Mutating a minibinder against a phosphohistidine phosphatase

The target is a phosphohistidine phosphatase from Gammaproteobacteria.

Target sequence: MKTLYLLRHAKSSHDDDSLDDFDRPLSKRGKRDAVAVASVIEKHCSAVEHIFSSPAKRCRSTIKRVRNALDAPSGELTLDDALYSFDHNDLLNWLKDRDTRLQCILLVGHNPALEDLLEVLTGQGHRHFPTAGFAELQLKVEYWDQIRAGCADLIHFDSPKDLPA

Starting minibinder: MPRSRNEEALLAGVEYALRRIERDPDVRRAVSPRDRRRLARARRLLAAGRIGSREYRRAQRILNRLFREYFDI

Predicted structure:
Amino acid sequence: MKTLYLLRHAKSSHDDDSLDDFDRPLSKRGKRDAVAVASVIEKHCSAVEHIFSSPAKRCRSTIKRVRNALDAPSGELTLDDALYSFDHNDLLNWLKDRDTRLQCILLVGHNPALEDLLEVLTGQGHRHFPTAGFAELQLKVEYWDQIRAGCADLIHFDSPKDLPA
Amino acid sequence: MPRSRNEEALLAGVEYALRRIERDPDVRRAVSPRDRRRLARARRLLAAGRIGSREYRRAQRILNRLFREYFDI
Repeated sequence: MKTLYLLRHAKSSHDDDSLDDFDRPLSKRGKRDAVAVASVIEKHCSAVEHIFSSPAKRCRSTIKRVRNALDAPSGELTLDDALYSFDHNDLLNWLKDRDTRLQCILLVGHNPALEDLLEVLTGQGHRHFPTAGFAELQLKVEYWDQIRAGCADLIHFDSPKDLPA
Repeated sequence: MPRSRNEEALLAGVEYALRRIERDPDVRRAVSPRDRRRLARARRLLAAGRIGSREYRRAQRILNRLFREYFDI
């Protein structure tokens, strides 16, 4: 059985029309939410072996703030260009290629890829995946290349909207 | 010819926006018929690998407004 954590980047700023998407920064709210979600991650991600993130600025900034707010080491971080994707099929193919020795990973990415991936993996219908949202999935597979529709149980789903003040 | 990283992101944003316009009345009311046609044109040009800078920036401005008010990628 494999454990997959999903983290959507925190809220980005769209105030500067001259920026390309890759370079869009976090908003002030997004910076606070990234720190706030770290407590949720710390409670649930005690065994994360490796963090893989989209290299987009908003993803890098989110995971940097999360890691800085954690009390314990969070494993190795890899920025992977393949995770700068908005299509859940790219994420499925990427997951299937993971080193089978990894049992527990965290993926930092984008919508709609993340919410569509969550729907496919759980088979539980559409669920909105908010910015700084966090999901814990138990994948009922032995190897990453066995991932298929409906192979996951959704164990936990939180976001900053659901956190105590 | 493959699309650039920025063109891939714009295409994904345009497709997501058109999906939301179809499915969400609040988003649909927020987008003029003219801006909906501009997004549809941008999708076609991106798919063909033929978007020019003017059409790219126009689509990006429409998306940035929608992303600020209704959703994000």

Nothing here is measured at the bench: structures and changes in binding alike are computed predictions.

The first trial combines N64D, F67E and R68K in the binder's fourth helix, and is predicted to bind worse than the starting design. D64 trades a hydrogen bond to target D17 for one to target H14, and E67 gives up packing against H14 for a salt bridge with target R8. K68 loses the arginine's packing and backbone hydrogen bond at target H14. The new charge pair may not repay the looser hold on this histidine. The starting design remains the template, the best design so far, on which each trial is built.

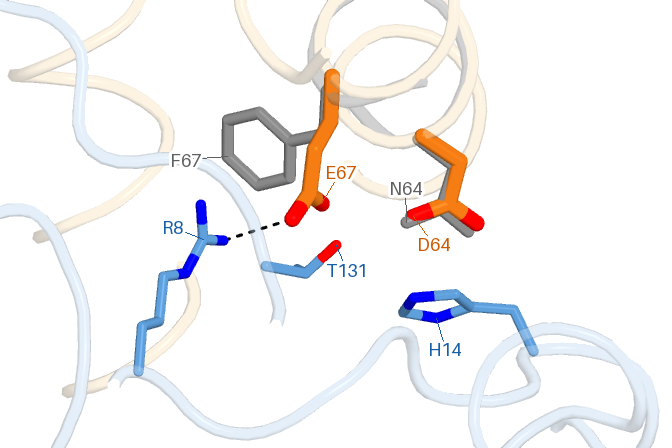
N64D and F67E with target R8, H14 and T131, the old binder laid onto the new pose; old side chains are gray, new ones orange and target residues blue. Here and below, any dashes link polar atoms that lie close in one sampled model; the text follows the consensus of the predictions, so the two can differ.

The second trial, Y16F with R19W in the binder's first helix, is also predicted to bind worse. F16 still rests on target P112 but lacks the hydroxyl that bonded to target E115, while W19 loses the salt bridge to target D116 and finds no lasting partner. This acidic patch seems to suit polar partners better than purely hydrophobic bulk.

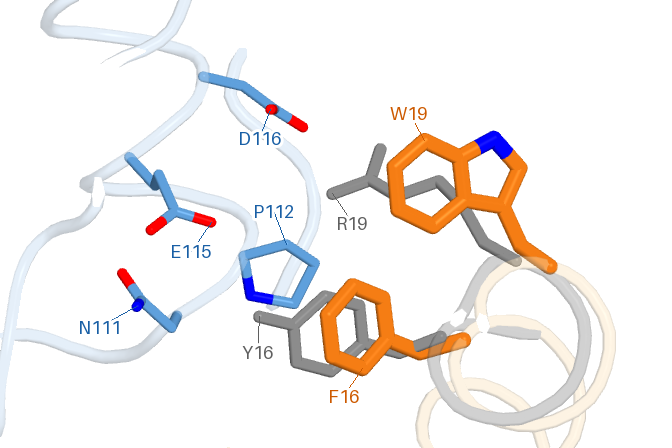
Y16F and R19W with target N111, P112, E115 and D116.

With A12E, Y16L and N64R, the third trial is predicted to bind far worse. In the template, A12 lies against target F86 and Y16 against target P112. The variant cannot be placed reliably, so its contacts offer no explanation, although a glutamate pressed against a phenyl ring is a plausible liability.

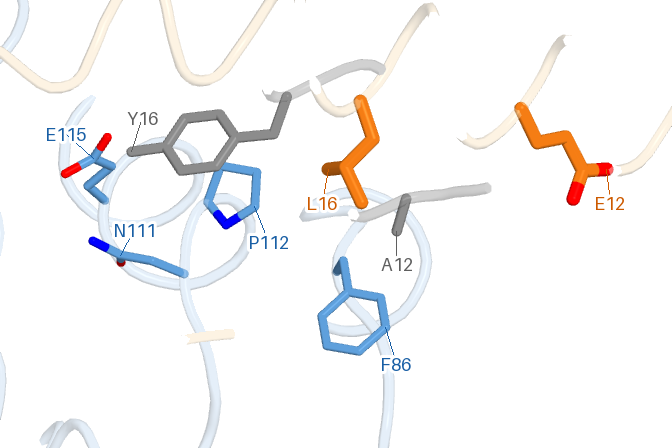
Y16L and A12E with target F86, N111, P112 and E115.

The fourth trial pairs E8K with F67M and is predicted to bind better. E8 had no stable contact, whereas K8 just reaches target Y84 and D90, where a positive charge should be more welcome than a negative one. M67 preserves the packing on target H14 with a more flexible side chain. Elsewhere, binder R68 gains a salt bridge to target D17, and the backbone of binder I73 bonds to target R58. Either mutation could be responsible, and both enter the template.

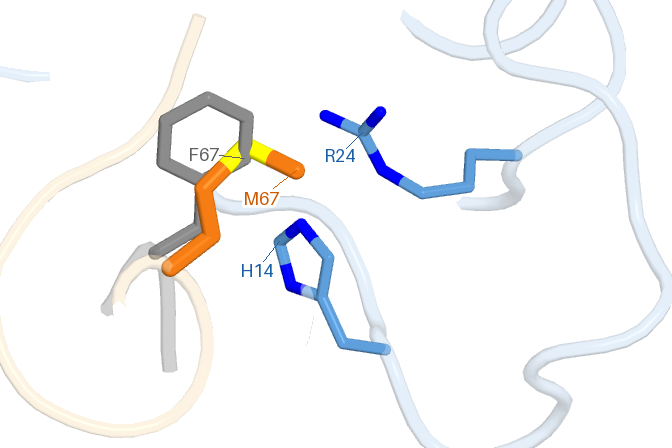
F67M with target H14 and R24.

D72E, the fifth trial, leaves predicted binding about the same. In the binder's terminal loop, glutamate keeps the aspartate's hydrogen bonds to target R8 and S12 and its salt bridge to target R24. The longer side chain adds packing on target H9 and T131, but binder I73 loses its backbone bond to target H110. Either acid appears to serve, and the template keeps D72.

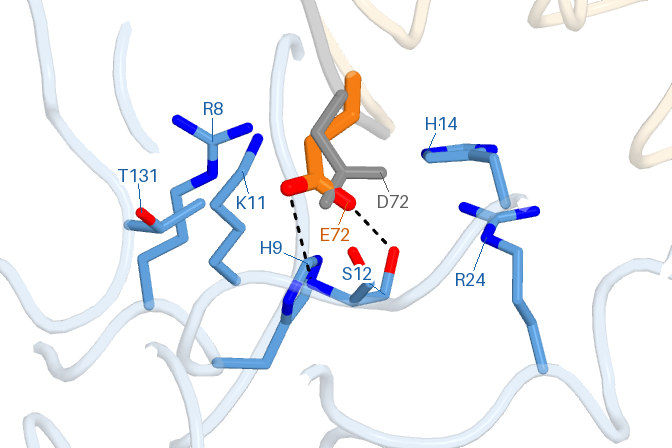
D72E with target R8, H9, K11, S12, H14, R24 and T131.

The sixth trial places R5I, A9L and A12K along the first helix, giving a design predicted to bind worse. I5 no longer packs against target F22 and Y84; L9 takes over that surface, leaving the alanine's site at target D21 and F86. K12 likewise leaves F86 and bonds to the target backbone at D81 and Y84. The binder shifts, and its R19 loses the salt bridge to target D116. Larger residues in place of the alanines may keep the helix from its original seat.

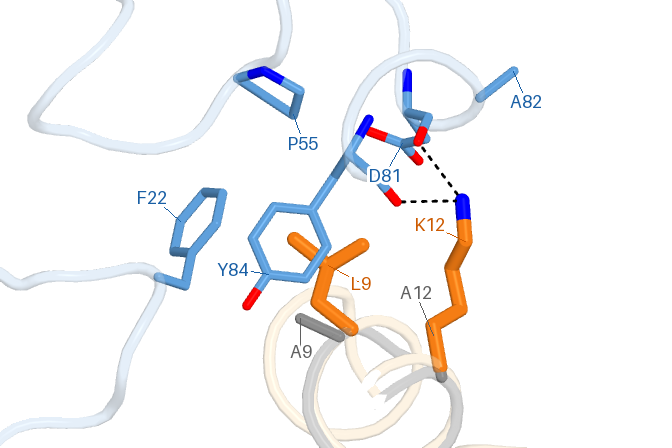
A9L and A12K with target F22, P55, D81, A82 and Y84, the old binder laid onto the new pose.

A12L and R68E, in the seventh trial, yield a design predicted to bind far worse. No dependable pose emerges, so only the old contacts give clues. Leucine may crowd target F86, and glutamate puts a negative charge where R68 paired with target D17.

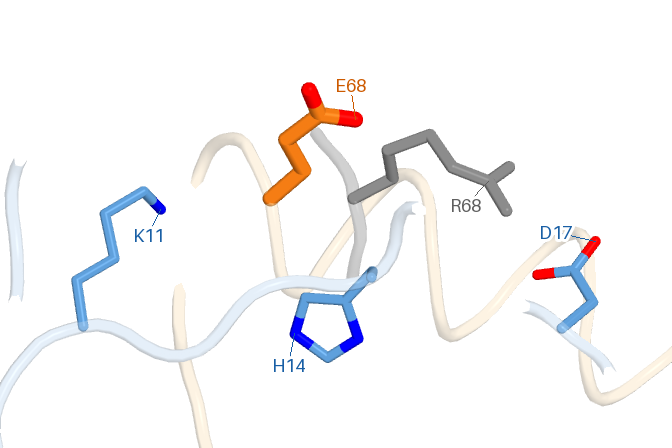
R68E with target K11, H14 and D17.

The eighth trial, N64R with D72H, is predicted to bind worse. R64 turns a glancing contact with target D17 into packing and hydrogen bonds to the target backbone at D17 and L19. H72, however, only grazes target R8 and N111, giving up the aspartate's bonds to target R8, S12 and R24, and the binder moves. Losing that polar anchor probably outweighs the arginine's gains.

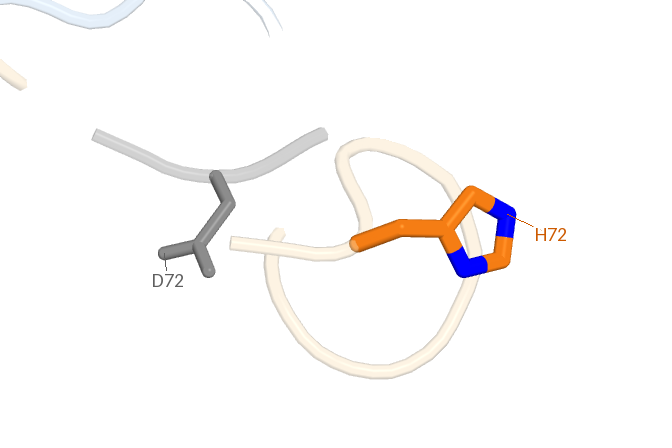
D72H, with the old binder laid onto the new pose and no target residue near enough to draw.

In the ninth trial, D72N and I73L produce a variant predicted to bind far worse. Neutral N72 retains the backbone bond to target R8 but neither the bonds to target S12 nor the salt bridge to target R24. L73 still meets target F86, yet its backbone no longer bonds to target H9, R58 and H110, and the pose changes. Although both mutations look conservative, the tail seems to need the proper charge and placement in this basic pocket.

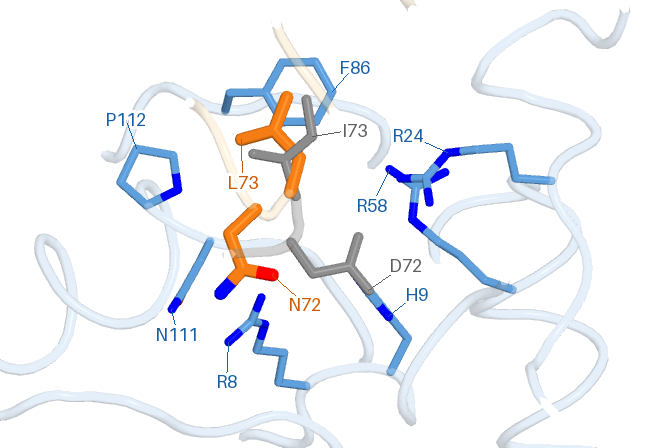
I73L and D72N with target R8, H9, R24, R58, F86, N111 and P112.

The tenth trial introduces Y16K and R68F, and this design too is predicted to bind far worse. It removes the ring that lay on target P112 and the arginine that engaged target H14 and D17. With the new pose uncertain, neither loss can be singled out as the cause.

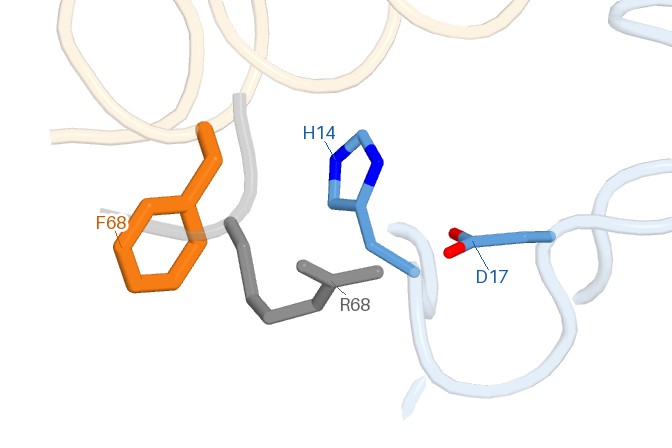
R68F with target H14 and D17.

Carrying M67N alone, the eleventh trial is predicted to bind worse. Methionine packed against target H14, while the shorter, polar asparagine only brushes target H14, D21 and R24. Binder R68 also loses its bond to the H14 backbone, and binder R19 its salt bridge. This isolated change suggests that position 67 needs a nonpolar side chain long enough to cover the histidine.

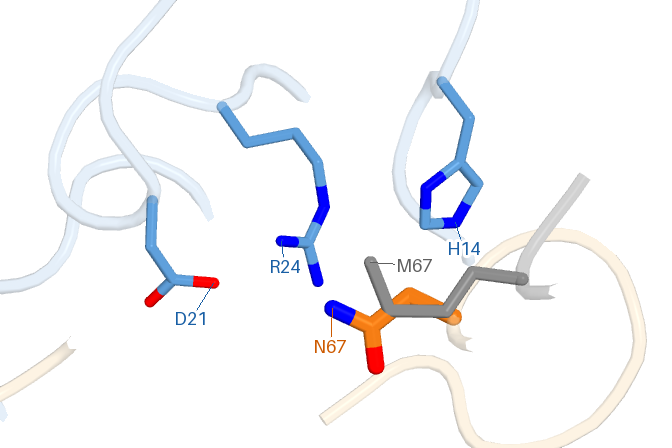
M67N with target H14, D21 and R24.

Predicted binding is essentially unchanged by A9S and R68N, the twelfth trial. Serine is small and fits against target D21 and F86 as alanine did. N68 retains the packing and backbone bond at target H14 without the salt bridge to target D17, which hints that this bridge is dispensable, though new contacts nearby may compensate. Neither mutation is kept.

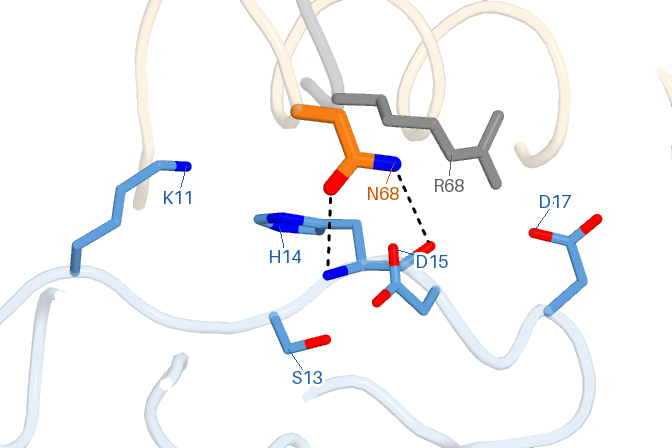
R68N with target K11, S13, H14, D15 and D17.

The thirteenth trial makes the single mutation A12G and is predicted to bind better. Glycine has less contact with target F86 than alanine had, but binder K8 gains a hydrogen bond to the backbone of target Y84. Glycine usually costs a helix some stability; here, removing the methyl group may let the helix settle more comfortably over the ring. G12 joins the template.

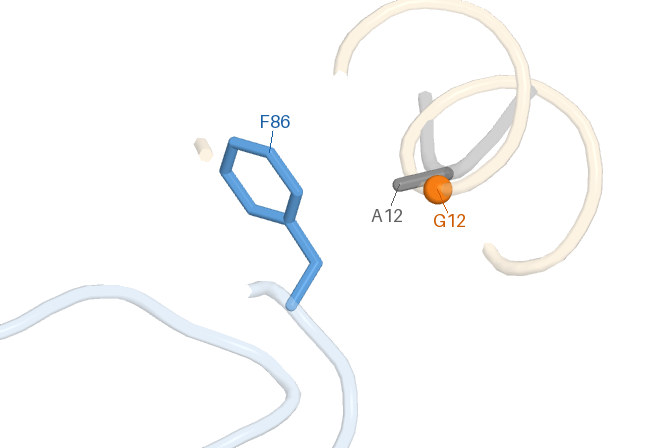
A12G with target F86.

With Y16F and R68E, the fourteenth trial is predicted to bind far worse. F16 stays on target P112 but loses the hydrogen bond to target E115. E68 hardly reaches target H14 and replaces an attraction to target D17 with likely repulsion. Each mutation has appeared in an earlier unfavorable combination, but neither is isolated.

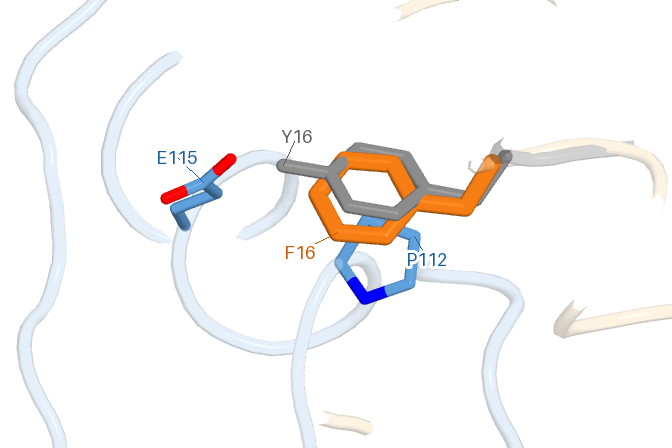
Y16F with target P112 and E115.

K8I and A9M make up the fifteenth trial, which is predicted to bind far worse. I8 lies against target F86 but cannot replace the lysine's hydrogen bond to the backbone of target Y84. M9 keeps the alanine's partners, target D21 and F86, while binder N6 loses its packing on target D20. The missing bond, the added bulk or both could account for the result.

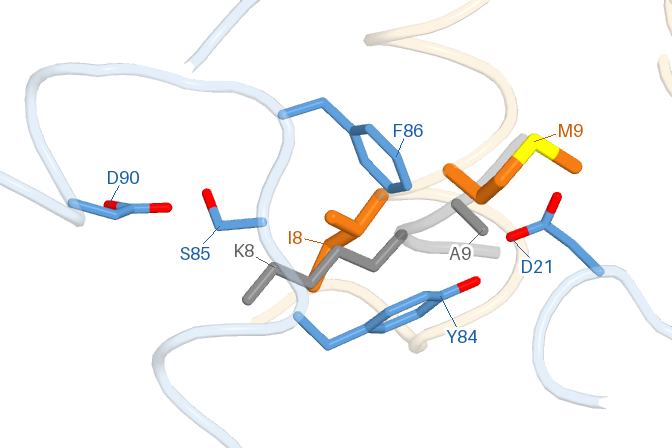
A9M and K8I with target D21, Y84, S85, F86 and D90.

The sixteenth trial combines V31A and R68K, and the design is predicted to bind better. Binder position 31 is in a loop and has no lasting target contact before or after. K68 only skims target H14 and lacks the arginine's salt bridge to target D17, although it preserves the positive charge. The contacts do not explain the gain. Both mutations pass into the template.

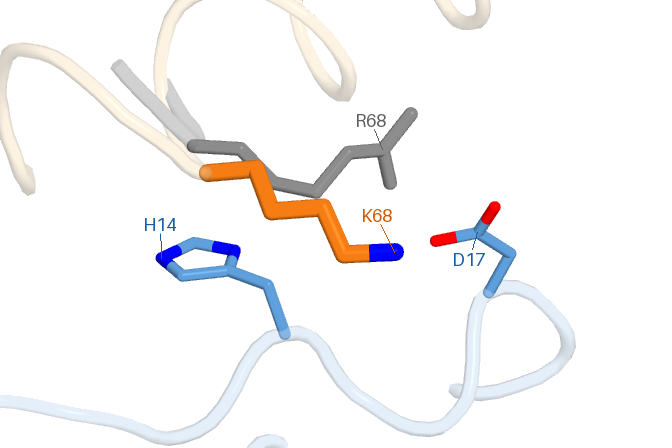
R68K with target H14 and D17.

R3L, V14A and G52T, the seventeenth trial, make no appreciable difference to predicted binding. These binder positions, 14 in the first helix and the others in loops, hold no steady contact with the target in either form. Binder R5 gains a salt bridge to target D81 and binder K8 loses its packing on target S85, but the template stands.

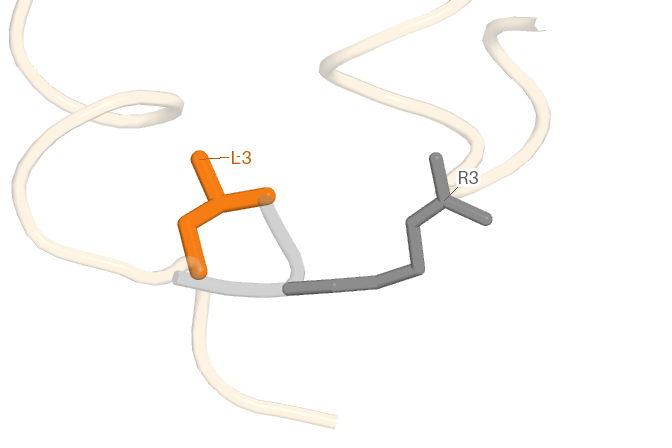
R3L, with no target residue near enough to draw.

With K8S alone, the eighteenth trial is predicted to bind far worse. The lysine bonded to the backbone of target Y84 and lay against target S85; the serine variant has no trustworthy pose. Serine probably lacks the reach for that bond, and it also removes a positive charge near target D90.

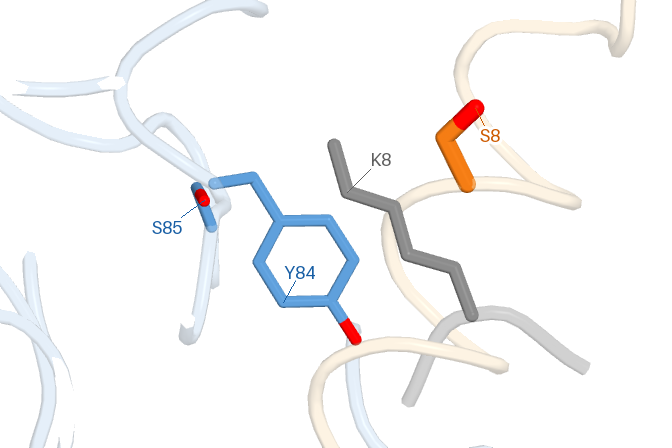
K8S with target Y84 and S85, the variant laid onto the earlier design's pose.

The nineteenth trial brings together E15I, R20H and G52T and is predicted to bind better. None of these binder residues engages the target steadily before or after, and binder K8 loses its packing on target S85, so the contacts leave the improvement unexplained. An indirect effect on the first helix, which carries positions 15 and 20, is possible. All three mutations are retained.

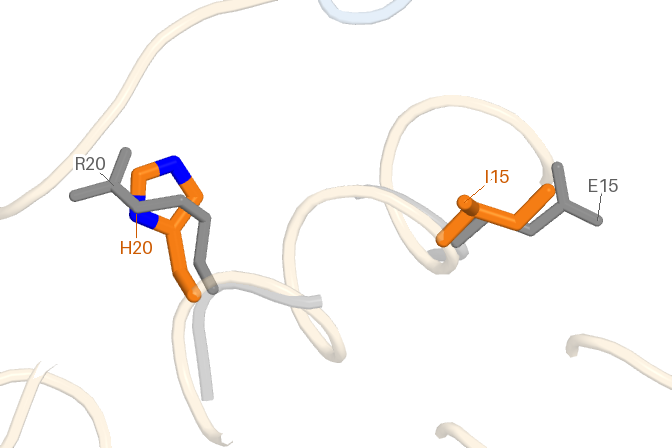
E15I and R20H, with no target residue near enough to draw.

This design is the best overall. It carries E8K, A12G, E15I, R20H, V31A, G52T, F67M and R68K, has a confidently modelled interface, and is predicted to bind far better than the starting design.

Final minibinder: MPRSRNEKALLGGVIYALRHIERDPDVRRAASPRDRRRLARARRLLAAGRITSREYRRAQRILNRLMKEYFDI

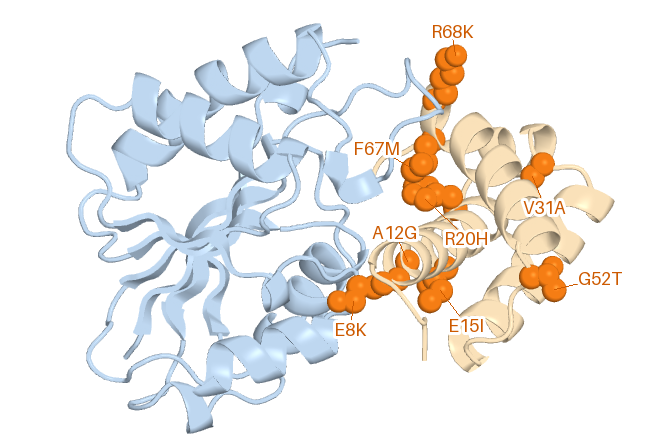
The whole final complex, with the target pale blue, the binder pale orange and side chains that differ from the start shown as orange spheres.

The predictions favor a binder that holds this target through its first helix, fourth helix and tail. On the first helix, R5 lies against target F22 and Y84, and N6 bonds to target D20. Position 8 does best with lysine, long and positive enough to reach the backbone of target Y84. Small residues are favored opposite target F86: alanine, or apparently serine, at 9 and glycine at 12. Further along, tyrosine at 16 supplies a ring for target P112 and hydrogen bonds for target N111 and E115, while arginine at 19 pairs with target D116.

On the fourth helix, the predictions favor covering target H14 with a sizeable nonpolar residue such as methionine at 67, beside lysine at 68, where arginine and asparagine also appear acceptable. The tail calls for an acid at 72 to engage target S12 and the basic residues around it, and for I73 to rest on target F86 with its backbone bonded to target H9 and R58. The clearest things to avoid are serine at 8 and asparagine at 67. Combined mutations also argue, less directly, against bulk at 9 or 12, loss of the polar groups at 16 and 19, an acid at 68 and loss of the acid at 72.